# Residue-level edits to a nanobody directed at an SCP2 domain protein

The target is an SCP2 sterol-binding domain-containing protein from Deinococci.

Target sequence: MTAKELLLRMPEALDATAAGATSAVVQYEISEPVHHVLAGGELQALEGRASEPDLTVTIADTDLVELFHGRLNPMTAFMSGRLKVGGDIALAQRLVGFFDQEAMTSWAPEAEAAEASA

Starting nanobody, numbered sequentially along the chain: EVQLVESGGGLVQTGDSLRLSCAASGSDFSYFALAWFRQAPGKQRELVARVDSDGSTEYADFAKVRFTISRDTAKQTVYLQMSSLRPEDTAVYYCAVEFLFWYYWGQGTQVTVSS

Co-folded model of the target and the binder:
């Protein structure tokens, strides 16, 4: 899956109970920009740029795909400048809890890429 | 390079206290939430406690009374103080960084509580 396809698919992994009443707009500056709008326990993934994002994530498409595959360490990417995050840092700390990690891992699974688990 | 190294696990008896430490290196962790998770044999990994960069804490229900998470920003260390330990607290305890949509995990430290 491409970086854009992964971001557009993320609403499928939303844990609406965990997200609760949180409202947030997250802008992704990838080759073809995408943004997320979280409100009322629902997530919309939209093409293009938001006018006033709460959080902006800047990353190359290939690096984003590597993060989803688990082959790129998000901390290493952040420290080297490959992953840039601006805006509401408190929001950035909480986002992981709003999504089903097992679901997102399945979109680029190493086990499925290997075909046969032993 | 970023490393999370847990320590302080071991074999203890019911009712004992134990303090786990997680030393974080290779980054400035003042911008990130830090957490403790645990995984008992045959069970899914579950949150124990987390602490945000501003010091706000959150606890699983089983941990609210008996466990305390804290962080020392100057030492880049997160602690889990566990008291009144029970056999059901037996698990591997993992330190984690929470950032955007991913966890970054330490290697874990074993805690075993005998009756």
């Amino acid at each position: 899956m491409t970086a854009k396809e992964l971001l557009l698919r993320m609403p499928e992994a939303l844990d609406a109970t965990a997200a609760g009443a949180t409202s947030a707009v997250v802008q992704y500056e990838i080759s073809e920009p995408v943004h997320h709008v979280l409100a009322g326990g629902e997530l919309q993934a939209l093409e293009g740029r938001a006018s006033e994002p709460d959080l902006t994530v800047t990353i190359a498409d290939t690096d984003l795909v590597e993060l989803f595959h688990g082959r790129l360490n998000p901390m290493t990417a952040f420290m080297s400048g490959r992953l840039k995050v601006g805006g509401d840092i408190a929001l950035a700390q909480r986002l992981v809890g709003f999504f089903d990690q097992e679901a997102m891992t399945s979109w680029a699974p190493e086990a499925e890429a290997a075909e046969a688990s032993a | 390079e970023v490393q999370l190294v847990e320590s302080g696990g071991g074999l203890v008896q019911t009712g004992d206290s134990l303090r786990l430490s997680c030393a974080a290196s290779g980054s400035d962790f003042s911008y990130f939430a830090l957490a403790w998770f645990r995984q008992a044999p045959g069970k899914q990994r579950e949150l124990v406690a987390r602490v945000d960069s501003d010091g706000s804490t959150e606890y699983a229900d089983f941990a609210k009374v008996r466990f305390t998470i804290s962080r020392d920003t100057a030492k880049q260390t997160v602690y889990l103080q566990m008291s009144s330990l029970r056999p059901e607290d037996t698990a591997v305890y993992y330190c984690a960084v929470e950032f955007l949509f991913w966890y970054y995990w330490g290697q874990g430290t074993q805690v075993t509580v005998s009756s």

Every structure and binding outcome described here is computationally predicted, not measured.

## 1. R50→T

In the starting design, the first template, binder R50 in CDR2 hydrogen-bonds to the backbone of target Q93. The R50→T variant is predicted to perform far worse. No reliable binding mode emerges, perhaps partly because threonine is too short to reach that backbone.

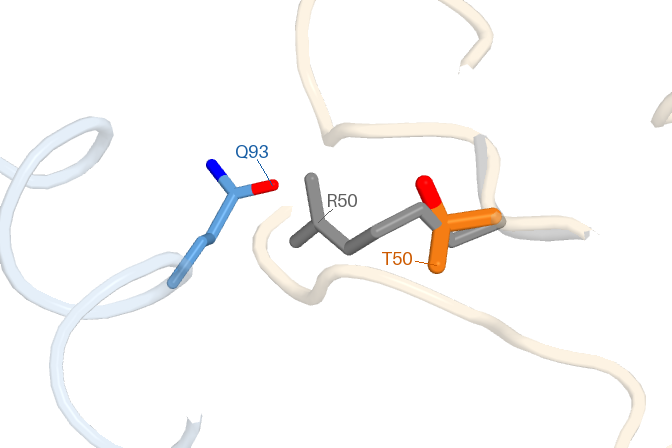
R50→T overlaid on the template's pose, with the old side chain gray, the new one orange and target Q93 blue. Here and below, any dashes link polar atoms that lie close in one sampled model; the text counts only contacts that most of the models share.

## 2. Y104→L

Binder Y104 in CDR3 rests against target N73 and M75. With leucine, modelled recognition about equals the template's, and the edit is not kept. The same contacts persist, suggesting that they do not require a ring.

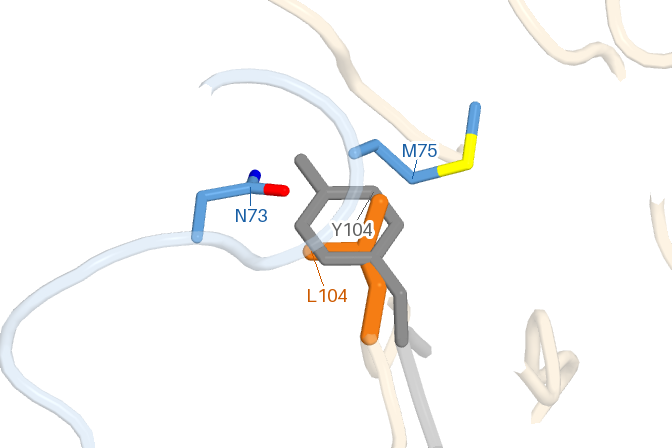
Y104→L beside target N73 and M75.

## 3. L100→I + Y104→H

Binder L100 in CDR3 contacts target V57, L83, V85 and A92 and forms backbone hydrogen bonds with A92 and V96; binder Y104 meets target N73 and M75. The predicted interface is worse than the template's. The variant cannot be placed confidently. Isoleucine's branch near the backbone might disturb those bonds, but histidine could also be responsible.

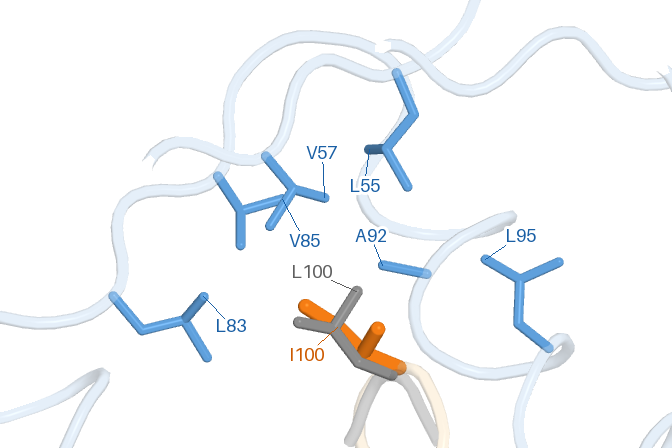
L100→I among target L55, V57, L83, V85, A92 and L95.

## 4. D54→G

Binder D54 in CDR2 makes no consistent target contact. The variant is predicted to perform better and becomes the template.

Glycine also stays off the target, but contacts shift elsewhere. Binder Y31 reaches target F78, binder Y104 reaches target P74, and binder W102 hydrogen-bonds to the backbone of target L67. Binder S27 leaves target M79, and binder A33 and R50 lose hydrogen bonds to target Q93. Added flexibility or the removal of charge may let the loops settle differently.

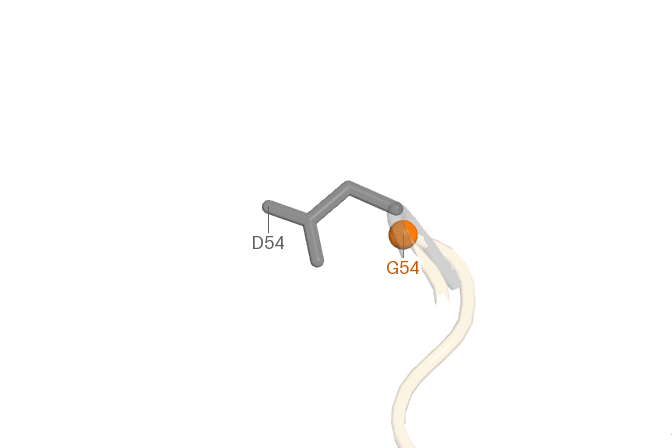
D54→G, with no target residue near enough to draw.

## 5. S53→D

Binder S53 in CDR2 hydrogen-bonds to target Q93 through both backbone and side chain. With aspartate, predicted recognition is far poorer than in the template. No dependable pose remains, possibly because a carboxylate cannot donate a hydrogen bond as serine's hydroxyl can.

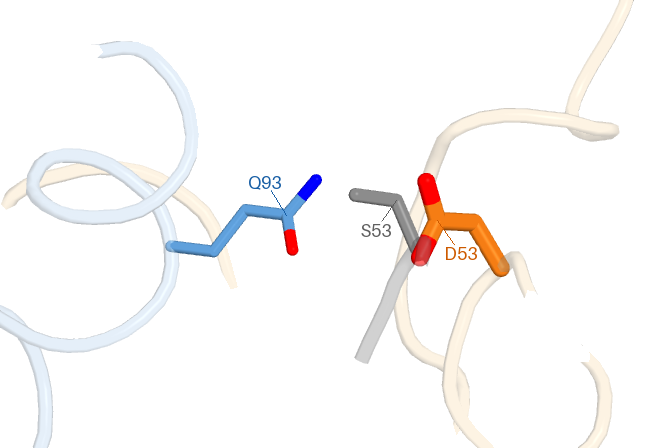
S53→D beside target Q93.

## 6. A33→S + Y104→L

Binder A33 in CDR1 touches target Q93, while binder Y104 now lies along target N73, P74 and M75 and hydrogen-bonds to N73. The interface is expected to be worse than the template's. Binder S33 gains a backbone hydrogen bond to target Q93, but binder Y31 loses its own, and the leucine only grazes target N73 and M75. Either edit could account for the decline.

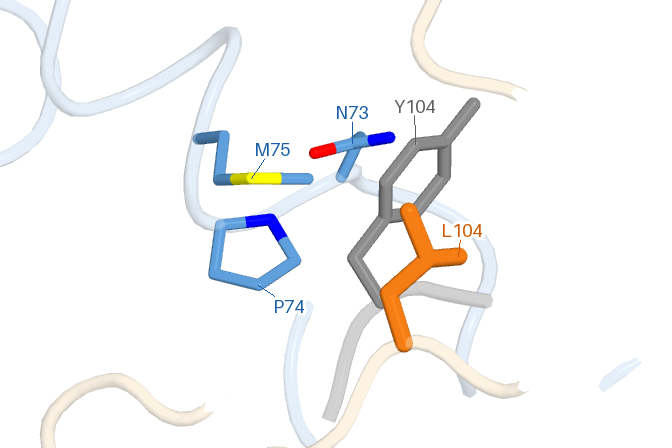
Y104→L beside target N73, P74 and M75.

## 7. F99→Y

Binder F99 in CDR3 sits against target F78, L83, V85 and A92. The variant is predicted to perform worse than the template. Tyrosine keeps all but A92, and binder L100 gains target V85. The added hydroxyl is probably costly to bury among these nonpolar side chains.

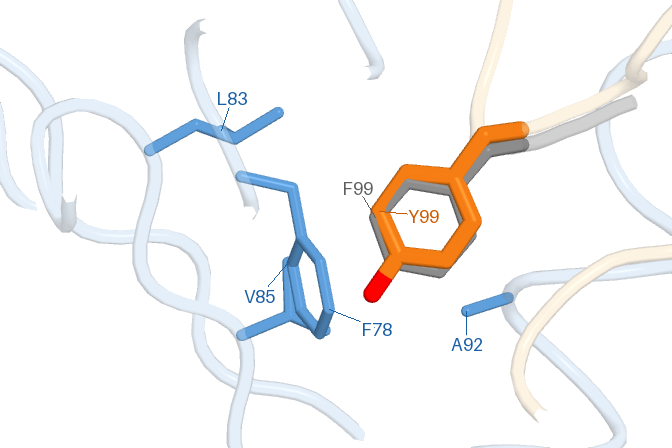
F99→Y among target F78, L83, V85 and A92.

## 8. W102→V + Y104→L

Binder W102 in CDR3 covers target L64, L67, F68 and P74 and bonds to the L67 backbone; binder Y104 spans target N73 to M75. Modelled recognition improves, and both edits enter the template.

Valine touches only target L67 and P74, while leucine retains tyrosine's packing without its hydrogen bond. Binder F101 trades target L95 and F99 for L64, and binder E1 and L100 gain target N73 and V85, respectively. Smaller side chains may let CDR3 reseat. Since Y104→L alone was neutral on an earlier template, valine is a plausible contributor, but its effect is not isolated.

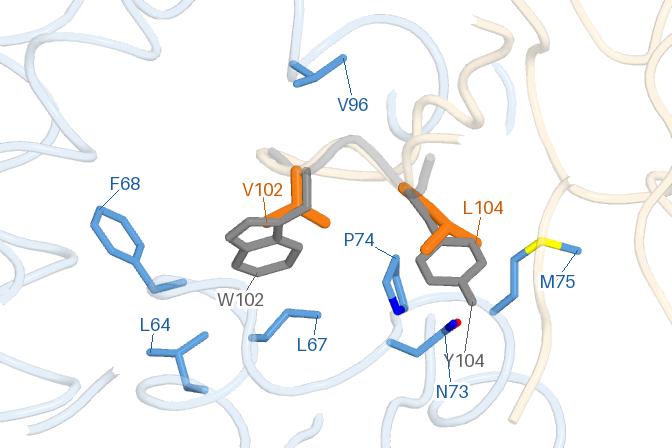
W102→V + Y104→L with target L64, L67, F68, N73, P74, M75 and V96.

## 9. Y103→K

Binder Y103 in CDR3 contacts target V96 and Q101. The computed interface is about as good as that of the template, which stays unchanged. Lysine keeps only the V96 contact, suggesting that the ring is dispensable.

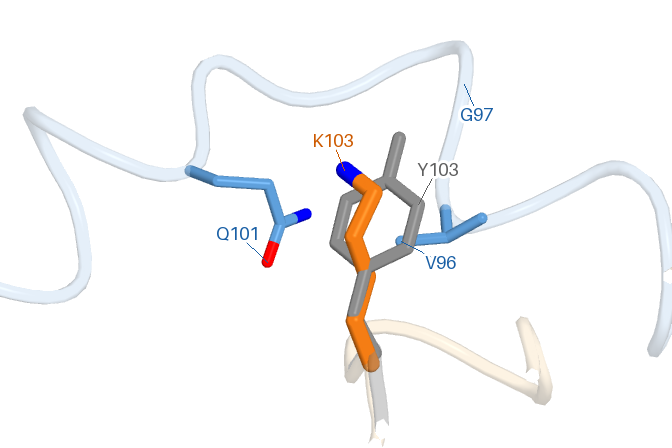
Y103→K near target V96, G97 and Q101.

## 10. L34→V

Binder L34 in CDR1 has no lasting contact with the target. The variant is predicted to perform better and is carried forward. Valine makes no steady contact either, but neighboring A33 regains its backbone hydrogen bond to target Q93, while binder F101 loses target Y28. The benefit is presumably indirect, through the positioning of CDR1.

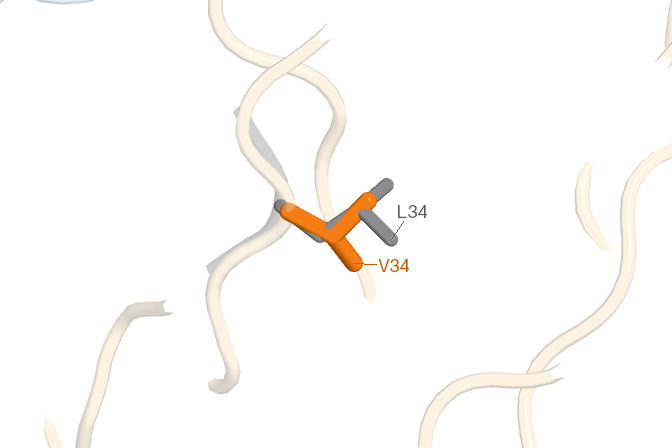
L34→V, with no target residue within drawing distance.

## 11. F101→N

Binder F101 in CDR3 nestles among target M10, L64, L67 and F68, and its backbone bonds to target Q101. With asparagine, predicted recognition is far poorer than in the template. No convincing complex forms, probably because a small polar amide cannot fill this hydrophobic pocket.

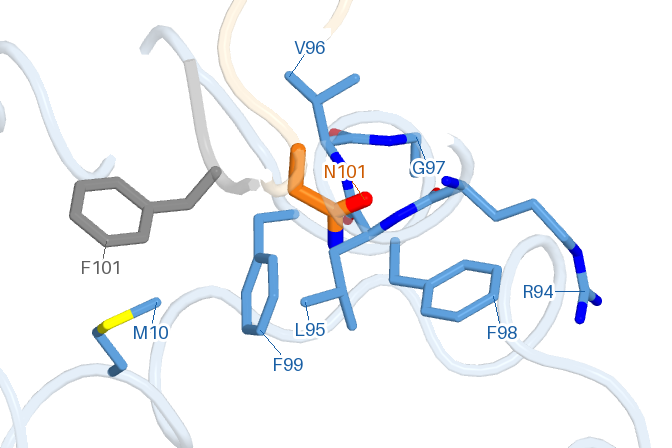
F101→N overlaid on the template's pose, with target M10, R94, L95, V96, G97, F98 and F99.

## 12. D28→L + L104→Y

Binder D28 in CDR1 grazes target M75, and binder L104 lies along target N73 to M75. The modelled interface is worse than the template's. The new leucine reaches target F78 and M79, and tyrosine bonds to target N73. However, binder A33 loses its bond to target Q93, and binder F99 and L100 lose target F78 and V85, respectively. Peripheral gains in this step may come at the expense of central contacts.

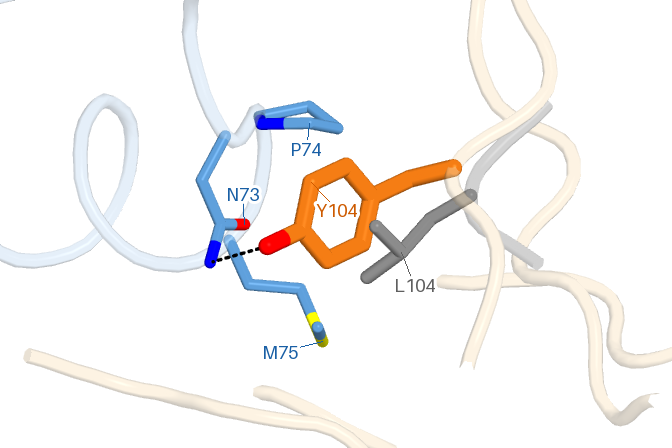
L104→Y beside target N73, P74 and M75.

## 13. G54→D + V102→W

Binder G54 has no regular target partner, while binder V102 touches target L67 and P74. With both starting residues restored, the variant is predicted to perform worse than the template. Tryptophan recovers target L64 and F68, but binder F101 shifts away from target L64, binder L100 loses target V85, and binder Y31 loses its bond to target Q93. The large ring may crowd its neighbors, though aspartate was already the less favored residue in step 4.

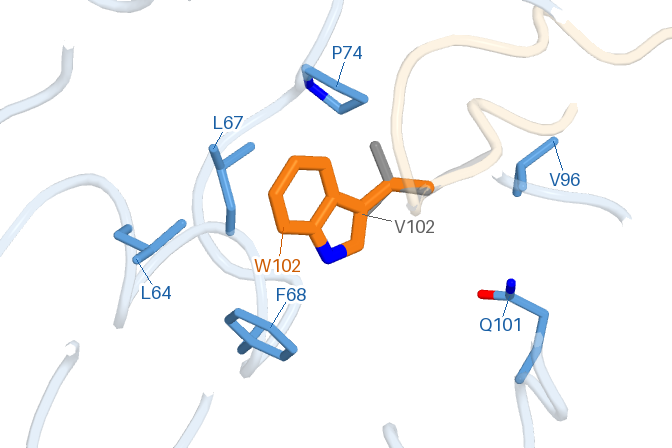
V102→W among target L64, L67, F68, P74, V96 and Q101.

## 14. A33→P + V102→L

Binder A33 touches target Q93 and bonds to it through the backbone; binder V102 meets target L67 and P74. Computed recognition is far poorer than in the template. Proline scarcely reaches target Q93, leucine loses target P74, and binder L100 loses its backbone bond to target A92. Proline's lack of an amide hydrogen is a plausible cause, although leucine may contribute.

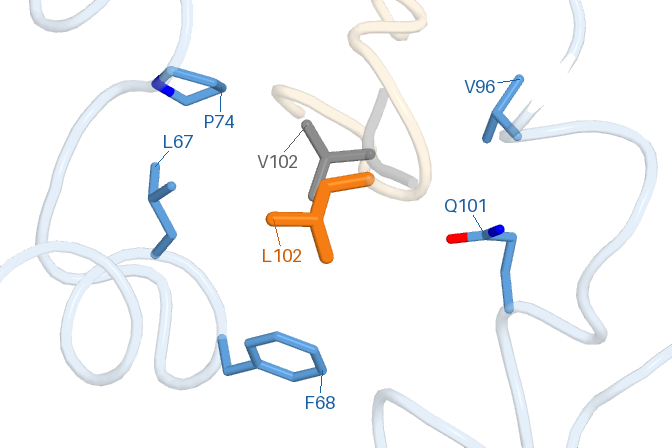
V102→L among target L67, F68, P74, V96 and Q101.

## 15. V102→D

This step changes only binder V102, which rests on target L67 and P74. The interface is expected to be far worse than the template's. The binder finds no reliable placement, consistent with the cost of burying a charge against nonpolar residues.

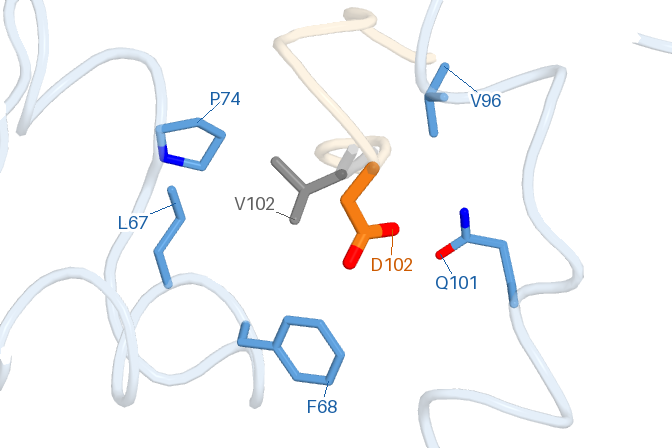
V102→D overlaid on the template's pose, with target L67, F68, P74, V96 and Q101.

## 16. G26→S + F101→L

Binder G26 in CDR1 brushes target M79, and binder F101 occupies the pocket of target M10, L64, L67 and F68. The variant is predicted to perform worse than the template. Serine makes no steady contact. Leucine meets target M10, Y28 and F68 but loses L64, L67 and the backbone bond to Q101. It may underfill the pocket, though the two edits cannot be separated.

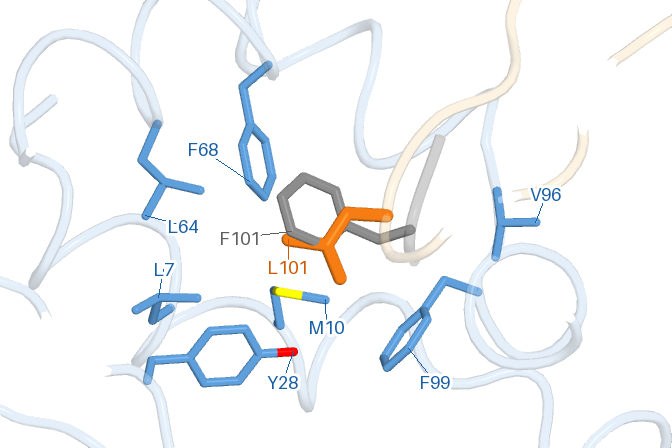
F101→L among target L7, M10, Y28, L64, F68, V96 and F99.

## 17. D28→S + L104→F

Binder D28 lightly touches target M75, while binder L104 contacts target N73, P74 and M75. Modelled recognition is poorer than in the template. Serine remains marginal, phenylalanine loses target M75, and binder A33 loses its bond to target Q93. A rigid ring may fit less well here, but both variants lacking binder D28 decline, so that residue may also matter.

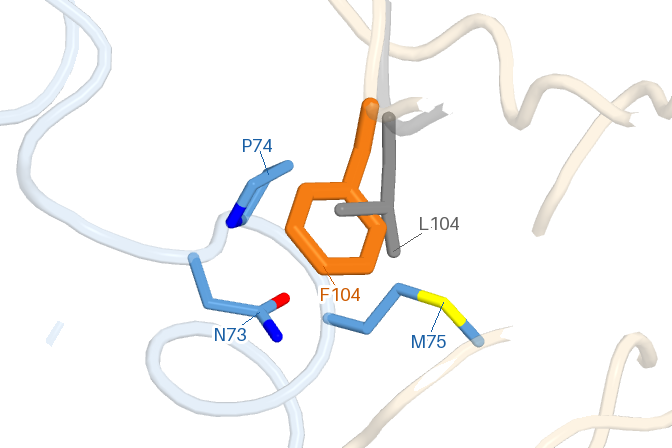
L104→F beside target N73, P74 and M75.

## 18. F99→W

Binder F99 lies against target F78, L83, V85 and A92. The predicted interface is on par with the template's, so phenylalanine stays. Tryptophan adds target P74, I89 and Q93 but gives up L83, and binder A33 loses its bond to target Q93. The site apparently accepts a larger ring, with gains and losses balancing.

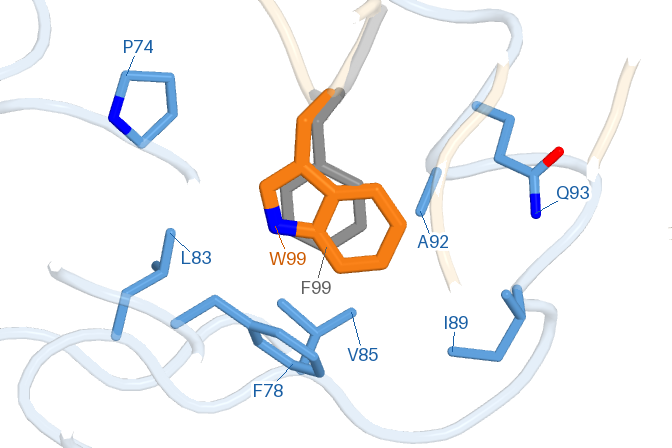
F99→W among target P74, F78, L83, V85, I89, A92 and Q93.

## 19. E98→D

Binder E98 in CDR3 leans on target V96. The variant is predicted to perform far worse than the template. Aspartate keeps that contact, yet binder V2 and F29 lose target T76 and M75, respectively, and binder Y31 loses its bond to target Q93. The local contact does not explain the drop; glutamate's length may help organize the loops.

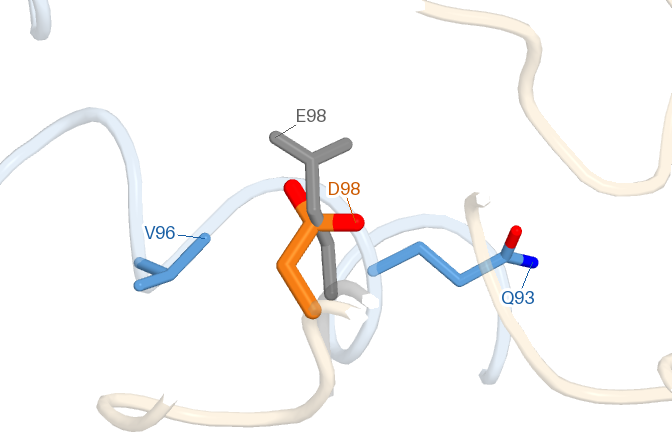
E98→D near target Q93 and V96.

## The resulting design and the target's preferences

The best design carries L34→V + D54→G + W102→V + Y104→L. It is predicted to perform far better than the start, with a confidently modelled interface.

Final sequence: EVQLVESGGGLVQTGDSLRLSCAASGSDFSYFAVAWFRQAPGKQRELVARVDSGGSTEYADFAKVRFTISRDTAKQTVYLQMSSLRPEDTAVYYCAVEFLFVYLWGQGTQVTVSS

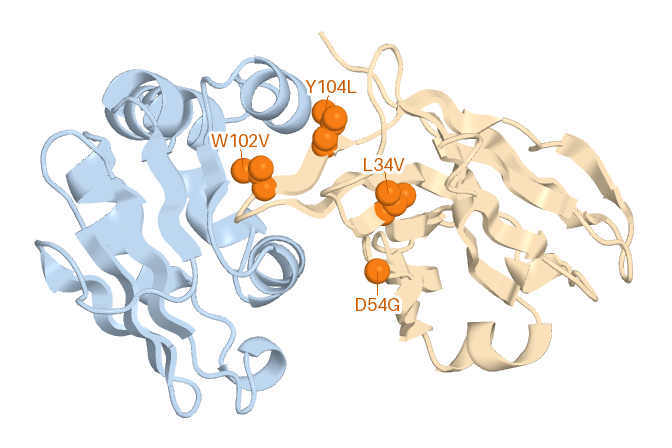
The final complex, with the target pale blue, the binder pale orange and side chains that differ from the start as orange spheres.

The predictions favor a hydrophobic CDR3 set into a largely helical, nonpolar site. Binder position 99 suits phenylalanine or tryptophan against target F78 and V85. Binder L100 supplies packing and backbone bonds to target A92 and V96, and binder F101 fills the pocket by target M10 and F68. Valine at 102 and leucine at 104 are favored together, facing target L67 and N73 to M75, while 103 tolerates lysine.

Outside this loop, binder F29 and F32 cover target M75, and binder Y31, A33, R50 and S53 surround target Q93 with hydrogen bonds. Binder V34, G54 and E98 appear to help mainly indirectly.

The predictions disfavor added polarity at binder positions 99, 101 and 102, aspartate at 53 or 54, shortening of R50 or E98, and possibly proline at 33. Extra contacts alone bring no assured gain: the favored designs keep CDR3 well seated while still engaging target Q93.